# Refining a minibinder against holo-[acyl-carrier-protein] synthase

The starting design is a 63-residue minibinder, two helices joined by a loop, set against bacterial holo-[acyl-carrier-protein] synthase. Plausible as they may seem, all the structures and binding effects here are computed, and none is measured.

Target sequence: MIIGVGTDLVEIARIAQSIERLGERFIDRILTAAEKERWSEISNLEKANSFVAKRFAAKEAAVKALGTGIGLGVSFQHFNVSNLPSGQPVLTVDESIIARYDFPVSWHLSLTDEKAYAQAFVILESK

Starting binder sequence: SEEEVDEFIDMYIIFLIAFFRRSEEVGLGDEELYKEYDETEDKFVEIFNKLEKEAEEEEAANQ

In silico complex, binder last:
């Protein structure tokens, strides 16, 4: 049963500007440690900025699927985006968020980007 | 303090979320909206730089 759905559209240039002006303080509040390690390995600046924009979009879309918004114990640090060997993105969510449900849940994530924008779509469903 | 800087970045992130949502409502690439948010972002960056300097001074005083 679908509990929630969220989508988000993020301008990559605005994310790039935030990184440039605020530096790692901004990155540290968006990315998990694992994501930051992956981000630091990206040598192409445009791809590095898109990486962050996609995670921002994914996490905001996930928060929309929850229906809570950021705050009240929900932050971007509670969400992690990794990839399968195929390249398919996978969203994993901290136990503190999932504990709201007394049944198991599944997260589904789709990411795309175009030159100017990153877009994420998230489905939260009961197993 | 380091906590004040982190809290400030969290407020900036909320501002950024609001910007993206407003841009979707008004229309992507709306020049007047971008100008308004650029001016507001400049104020955020100014405050951020002040907070970073205060955090550095606090750290130095504790040495």
């Amino acid at each position: 049963m679908i509990i929630g759905v969220g989508t988000d559209l993020v301008e990559i240039a605005r994310i790039a500007q935030s990184i440039e002006r605020l530096g790692e303080r901004f990155i540290d509040r968006i990315l998990t440690a694992a994501e930051k390690e992956r981000w630091s390995e990206i040598s192409n600046l445009e791809k590095a900025n898109s990486f962050v924009a996609k995670r921002f979009a994914a996490k905001e879309a996930a928060v929309k699927a929850l229906g809570t918004g950021i705050g009240l114990g929900v932050s971007f640090q509670h969400f992690n985006v990794s990839n399968l060997p195929s390249g398919q993105p996978v969203l994993t969510v901290d136990e503190s968020i999932i504990a709201r449900y007394d049944f198991p849940v599944s997260w589904h994530l789709s990411l795309t980007d175009e030159k100017a924008y990153a877009q994420a779509f998230v489905i939260l469903e009961s197993k | 303090s380091e906590e004040e800087v982190d809290e400030f970045i969290d407020m900036y992130i909320i501002f950024l979320i609001a910007f993206f949502r407003r841009s979707e409502e008004v229309g992507l690439g709306d020049e007047e909206l971008y100008k308004e948010y650029d001016e507001t972002e400049d104020k955020f960056v100014e405050i951020f730089n002040k907070l970073e300097k205060e955090a550095e001074e606090e750290e130095a005083a504790n040495q």

The binder's first helix lays I9, Y12, I13, L16, I17 and F20 along a largely nonpolar stretch of the target that includes L22, F26, I30 and F56. Its loop rests L28 on target L9 and Y117, and its second helix runs past target R14, Q17 and R21. Acidic side chains on both helices pair with target arginines.

Each mutant is made from the best design so far and compared with it. Replacements always refer to the binder.

## I13W/E52Y

The I13W/E52Y mutant underperforms badly in silico, and the model cannot place it reliably. In the starting design, I13 nestles among target F26, R29, I30 and F56, while E52 pairs with target R25. Tryptophan may be too bulky for that pocket, but tyrosine also removes a charge pair, so the cause is uncertain.

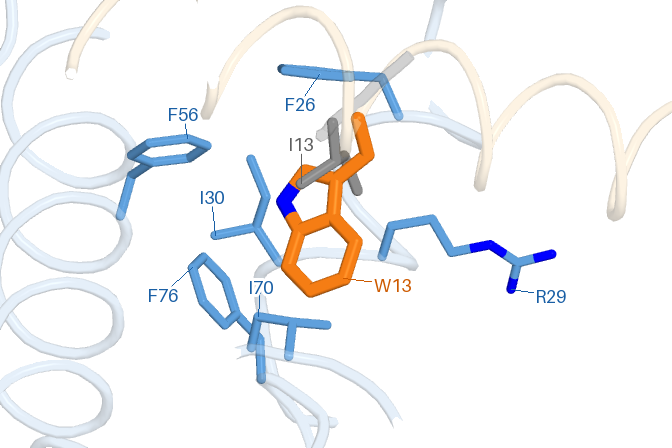
I13W near target F26, I30 and F56, with the old side chain gray, the new one orange and target residues blue. Dashes in these pictures mark polar contacts in a single prediction; the description keeps to bonds found in a majority of the models.

## E2Q/Y12W/F20K/E41D

Computed binding goes down sharply with E2Q/Y12W/F20K/E41D, leaving no dependable pose. Lysine puts a charge where F20 lies against target V10, I15 and F56, a plausible liability. The mutant also drops the Y12 hydroxyl that bonds to target S18, neutralizes a partner of target R25 and shortens the acid facing target R14 and R21.

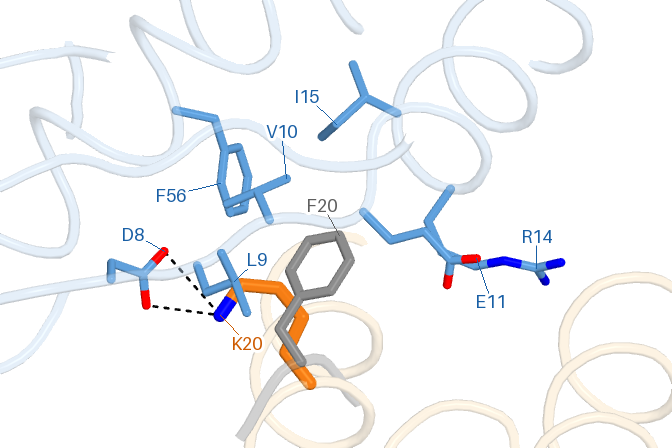
F20K beside target V10, R14, I15 and F56.

## D6M/L16E/F19N/F20P

By the model, D6M/L16E/F19N/F20P is far less likely to bind, and its position on the target is unresolved. Glutamate brings charge to the contact of L16 with target F26 and F56, and proline tends to disrupt helices. Either could be costly, as could losing the D6 salt bridge to target R25 or the F19 ring on target R14.

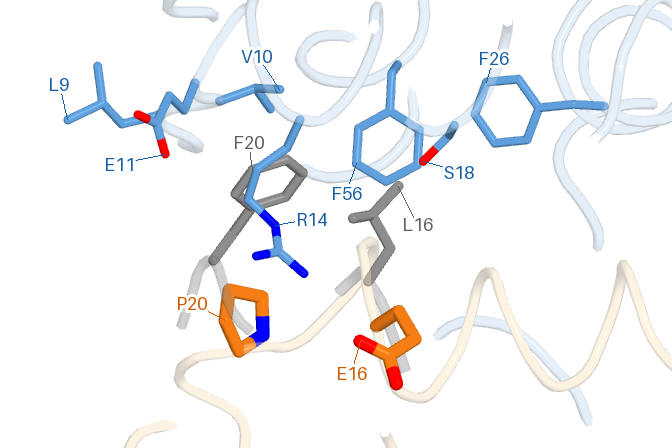
F20P and L16E with target V10, R14, F26 and F56.

## L28I

L28I leaves computed binding about where it was. The branched isomer still touches target Y117 but no longer reaches target L9, suggesting some latitude in this loop contact.

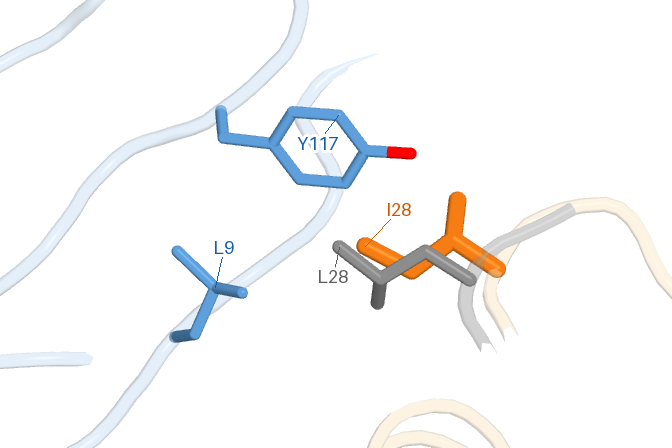
L28I next to target L9 and Y117.

## E41I

E41I is computed to be roughly neutral. On the second helix, E41 forms salt bridges with target R14 and R21 and a hydrogen bond with target Q17, whereas isoleucine merely leans on Q17. Binder D38 also loses its bridge to R14, while binder Y37 gains a hydrogen bond to Q17. Charge at position 41 appears dispensable, perhaps because water competes for such salt bridges.

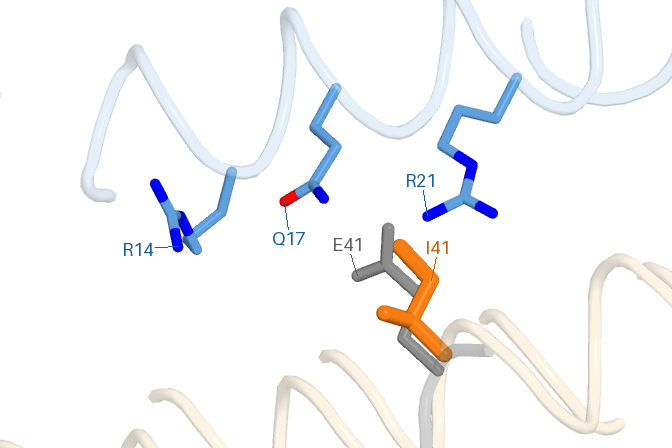
E41I facing target R14, Q17 and R21.

## F20I/L28E/E41Y/F48Y

F20I/L28E/E41Y/F48Y is expected to reduce affinity greatly, and no credible complex emerges. Isoleucine may underfill the F20 site, and glutamate suits the nonpolar contacts of L28 poorly. With tyrosines also arriving at positions that face target R21 and R25, no single replacement can be blamed.

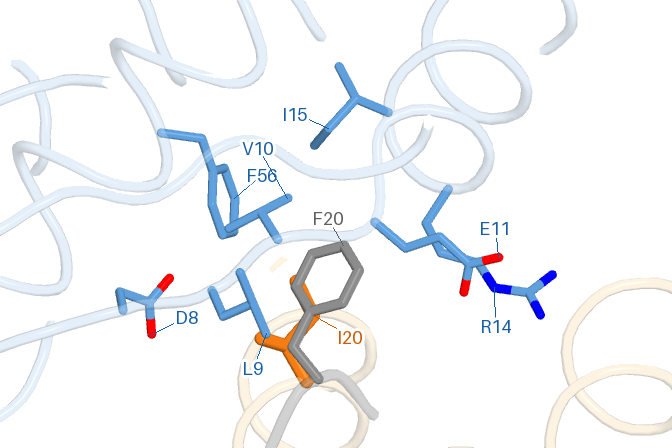
F20I among target V10, I15 and F56.

## F19Y/Y37F

F19Y/Y37F outperforms the starting design in silico. Y19 keeps the ring contact with target R14 and adds a hydrogen bond to target E11, which binder Y34 gives up. F37 settles against R14, where Y37 had no lasting contact. Binder Y34 also gains a backbone hydrogen bond with R14, and binder D38 bonds to target Q17.

Aromatic faces suit arginine's flat, charged end, which may explain the gain, though the two replacements share the credit. Both are carried forward.

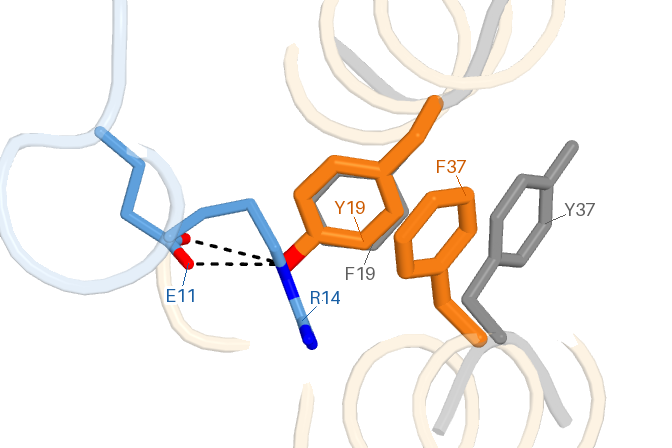
F19Y and Y37F around target E11 and R14.

## Y34W

Computed binding goes up with Y34W, making this the best design so far. Tryptophan stays against target R14, and its broader ring may cover the arginine better. The contacts do not really explain the gain, however: the backbone hydrogen bond disappears, as do the links from binder Y19 to target E11, L16 to target R14 and I13 to target F76.

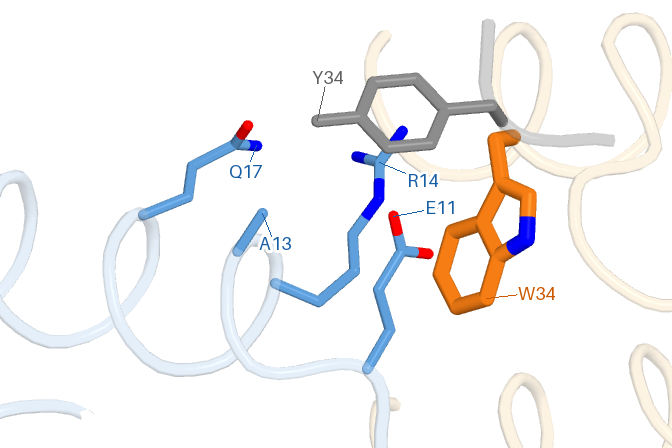
Y34W alongside target E11, R14 and Q17.

## I17V/F20A/E24K/D38N

I17V/F20A/E24K/D38N is computed to be strongly unfavorable. Valine keeps the contacts of I17, but alanine abandons all those of F20, the likeliest cause. K24 turns a repulsion with target D8 into a salt bridge, only to approach the positive target K64. N38 holds target R14 by a hydrogen bond instead of a charge pair. The contacts lost with Y34W from binder I13, L16 and Y19 return, without rescuing the mutant.

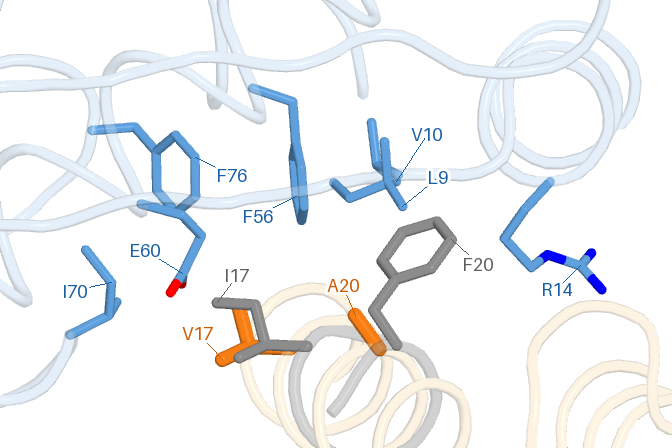
I17V and F20A with target V10, F56, E60 and F76.

## D42S/F48W

Predicted binding falls steeply for D42S/F48W. Serine hardly reaches target R21, which D42 held in a salt bridge. W48 touches target L22 and R25 as phenylalanine did, but binder E52 loses its bridge to R25. Weaker charge pairing or crowding by the larger ring could be responsible.

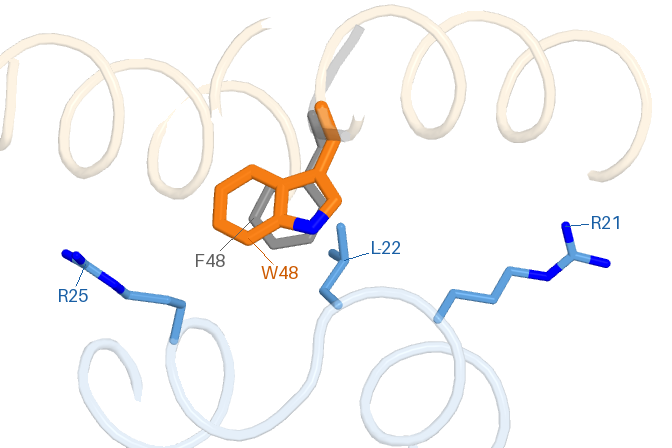
F48W beside target R21, L22 and R25.

## F20Y

F20Y alone makes binding less likely, by the model. Tyrosine keeps target V10 and F56 and hydrogen-bonds to the backbone of target E11, but loses the packing against target R14 and I15. Binder D6 and I17 also slip from target R29 and E60, respectively. The site seems to fit phenylalanine so closely that even an added hydroxyl disturbs it.

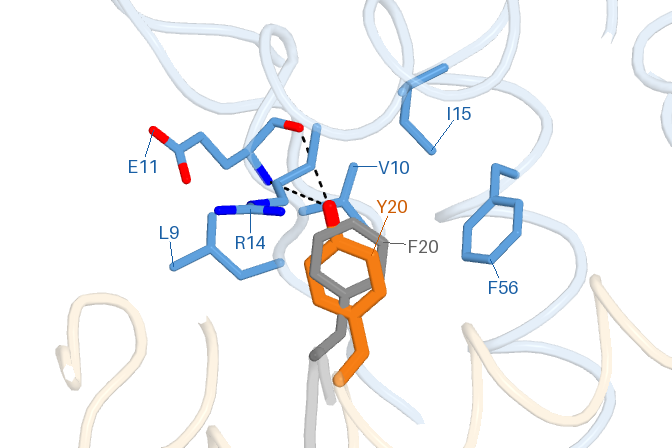
F20Y among target V10, E11, I15 and F56.

## V5I/I17A/E41F/K50R

V5I/I17A/E41F/K50R is expected to enhance affinity, and all four replacements are carried forward. I5 keeps the contact with target R25. A17 still touches target F56 and E60 but releases target F76, which binder I13 picks up. F41 exchanges polar bonds for packing on target Q17 and R21, while position 50 stays off the interface.

A smaller residue at 17 may let the helix seat better, and a ring may suit R21, but neither is tested alone.

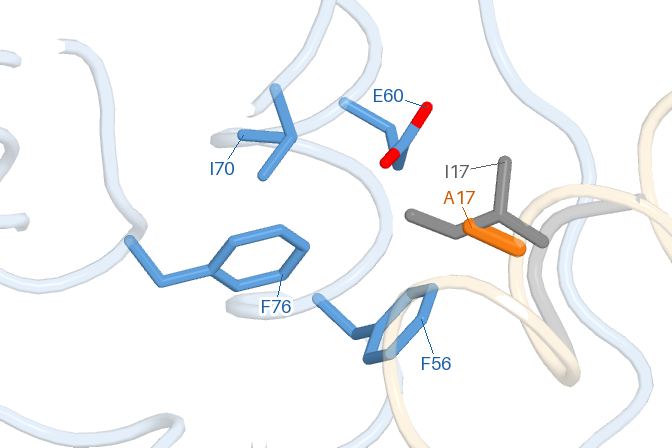
I17A near target F56, E60 and F76.

## I13R/F20Y/D38Y/F41L

With I13R/F20Y/D38Y/F41L, computed binding collapses and the model finds no convincing arrangement. Arginine brings positive charge to a nonpolar pocket bordered by target R29, and F20Y is already unfavorable alone. The mutant also removes the acid that pairs with target R14 and the ring that lies on target R21.

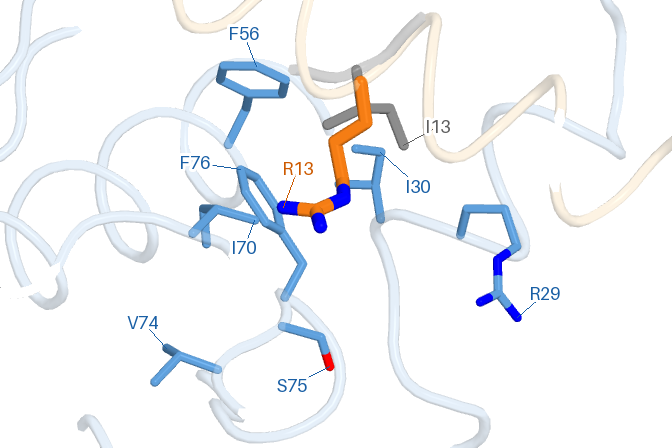
I13R, overlaid on the earlier design's pose, with target R29, I30, F56 and F76.

## F48H

F48H performs about as well in silico as the best design so far. Histidine preserves the packing on target L22 and R25, although binder D38 loses its hydrogen bond to target Q17. A smaller, more polar ring seems adequate here.

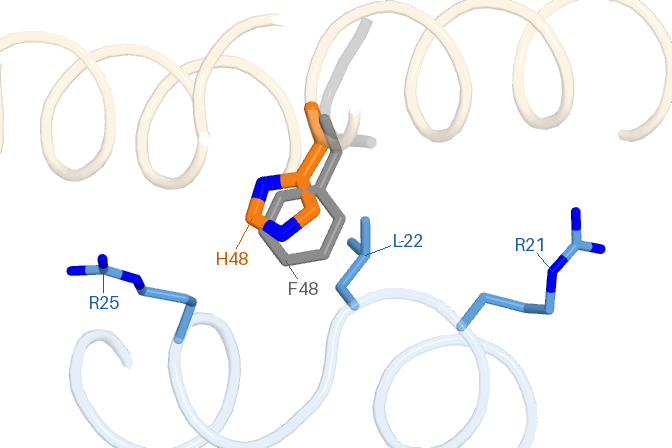
F48H against target L22 and R25.

## I9M/W34D

I9M/W34D has little effect on predicted affinity. Methionine keeps the contacts of I9 and also reaches target F26, which binder I13 loses. D34 swaps packing on target R14 for a salt bridge, but sits near the like-charged target E11. Binder Y19 gains hydrogen bonds to both, while the bond from D38 to target Q17 goes. These gains and losses may cancel.

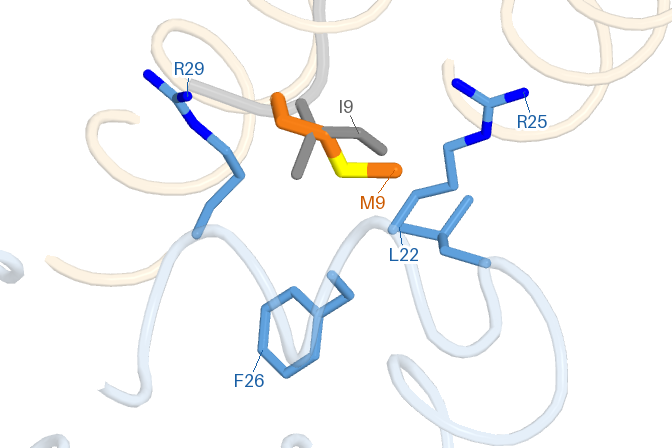
I9M with target L22, R25, F26 and R29.

## E2D/D10R/F41Y/F48H

E2D/D10R/F41Y/F48H underperforms by a wide margin in silico. D2 keeps the bridge to target R25, but R10 turns attraction to target R29 into repulsion, a likely contributor. Y41 retains target R21 and loses target Q17. H48, tolerated alone, now comes away from the target, and binder V45 leaves R21 as D38 pairs with it. The second helix may have shifted.

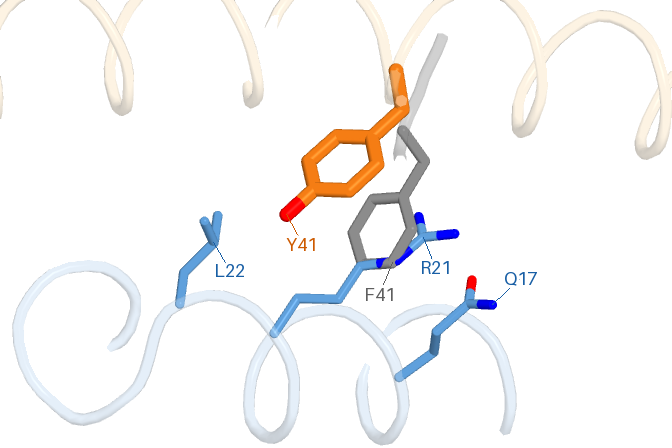
F41Y near target Q17, R21 and L22.

## E24Q

Computed binding holds roughly steady with E24Q. Glutamine removes the like-charge encounter with target D8 while keeping the packing on target L9 and the hydrogen bond to its backbone. That repulsion apparently costs little.

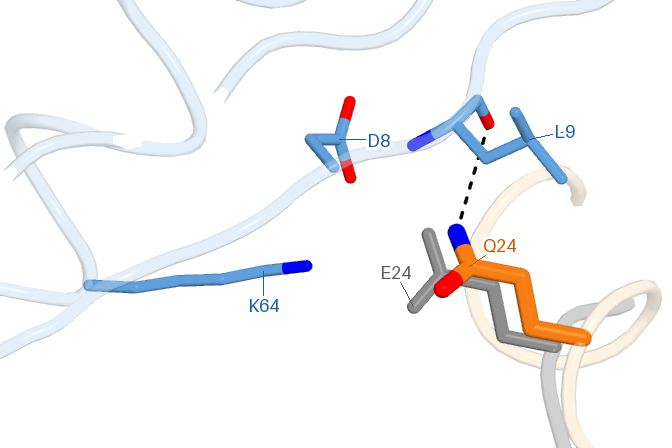
E24Q beside target D8, L9 and K64.

## W34D/E59K

By the model, W34D/E59K is about as likely to bind as the best design so far. Position 59 does not engage the target with either charge. D34 again pairs with target R14 close to target E11, binder Y19 bonds to both, and D38 lets go of target Q17. The repeat suggests that R14 accepts either a large ring or an acid here.

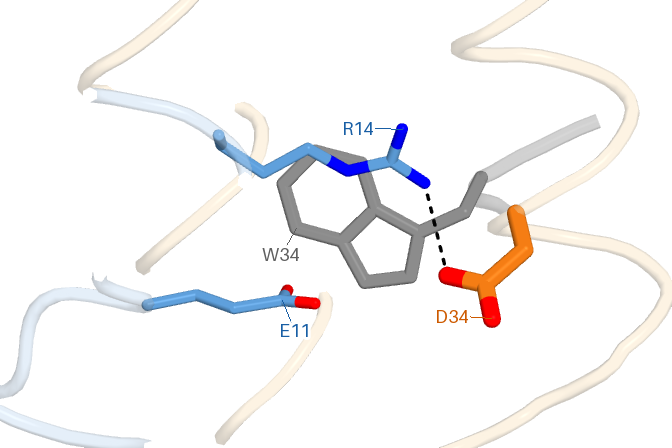
W34D facing target E11 and R14.

## Y12F/A17I/E24Q/F41E

Y12F/A17I/E24Q/F41E is computed to be unfavorable. F12 keeps its packing but cannot hydrogen-bond to target S18. I17 regains target F76, while binder I13 loses target I30. E41 pairs with target R21 and bonds to target Q17 and S18, and Q24 behaves as before. Since E24Q is neutral alone, the loss probably comes from the missing hydroxyl or the reversions at 17 and 41, despite several new contacts.

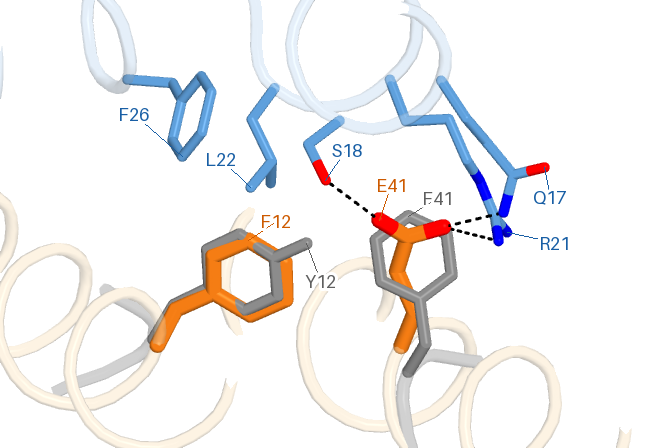
Y12F and F41E with target Q17, S18, R21 and L22.

## The final design

The best design overall carries V5I/I17A/F19Y/Y34W/Y37F/E41F/K50R. It far outperforms the starting design in silico, and its interface is predicted with confidence.

Final binder sequence: SEEEIDEFIDMYIIFLAAYFRRSEEVGLGDEELWKEFDETFDKFVEIFNRLEKEAEEEEAANQ

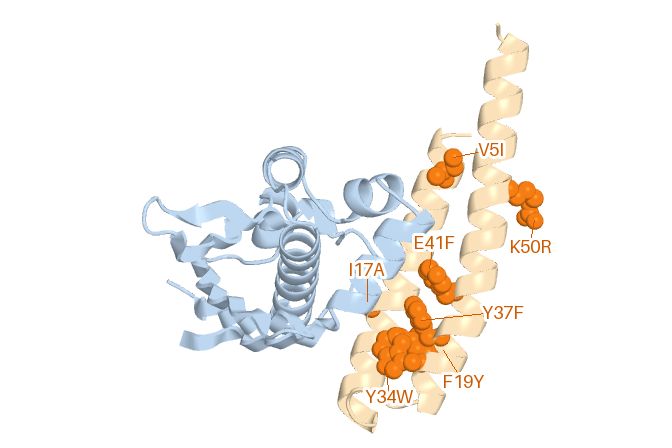
The final complex, with the target pale blue, the binder pale orange and side chains that differ from the start as orange spheres.

## What this target wants

The predictions favor a nonpolar first-helix face, with binder I9, Y12, I13, L16 and F20 covering target L22, F26, I30 and F56. Phenylalanine at 20 has the firmest support: every mutant that changes it fares worse, including tyrosine alone. With less direct evidence, they favor isoleucine at 13, tyrosine at 12 for its bond to target S18, and a small residue at 17.

Around this core, the model favors rings and acids against the target's arginines. Tryptophan at 34 suits target R14, with aspartate a comparable alternative, and the Y19/F37 pair helps in the same region. Binder F41 lies on target R21, while E2, D10 and D38 pair with target R25, R29 and R14, respectively. Positions 24, 28 and 48 tolerate glutamine, isoleucine and histidine in turn, each tested alone.

The predictions argue against charge or proline in the nonpolar face, extra bulk at 13 and positive charge opposite target R29, although these warnings all come from mutants with several replacements.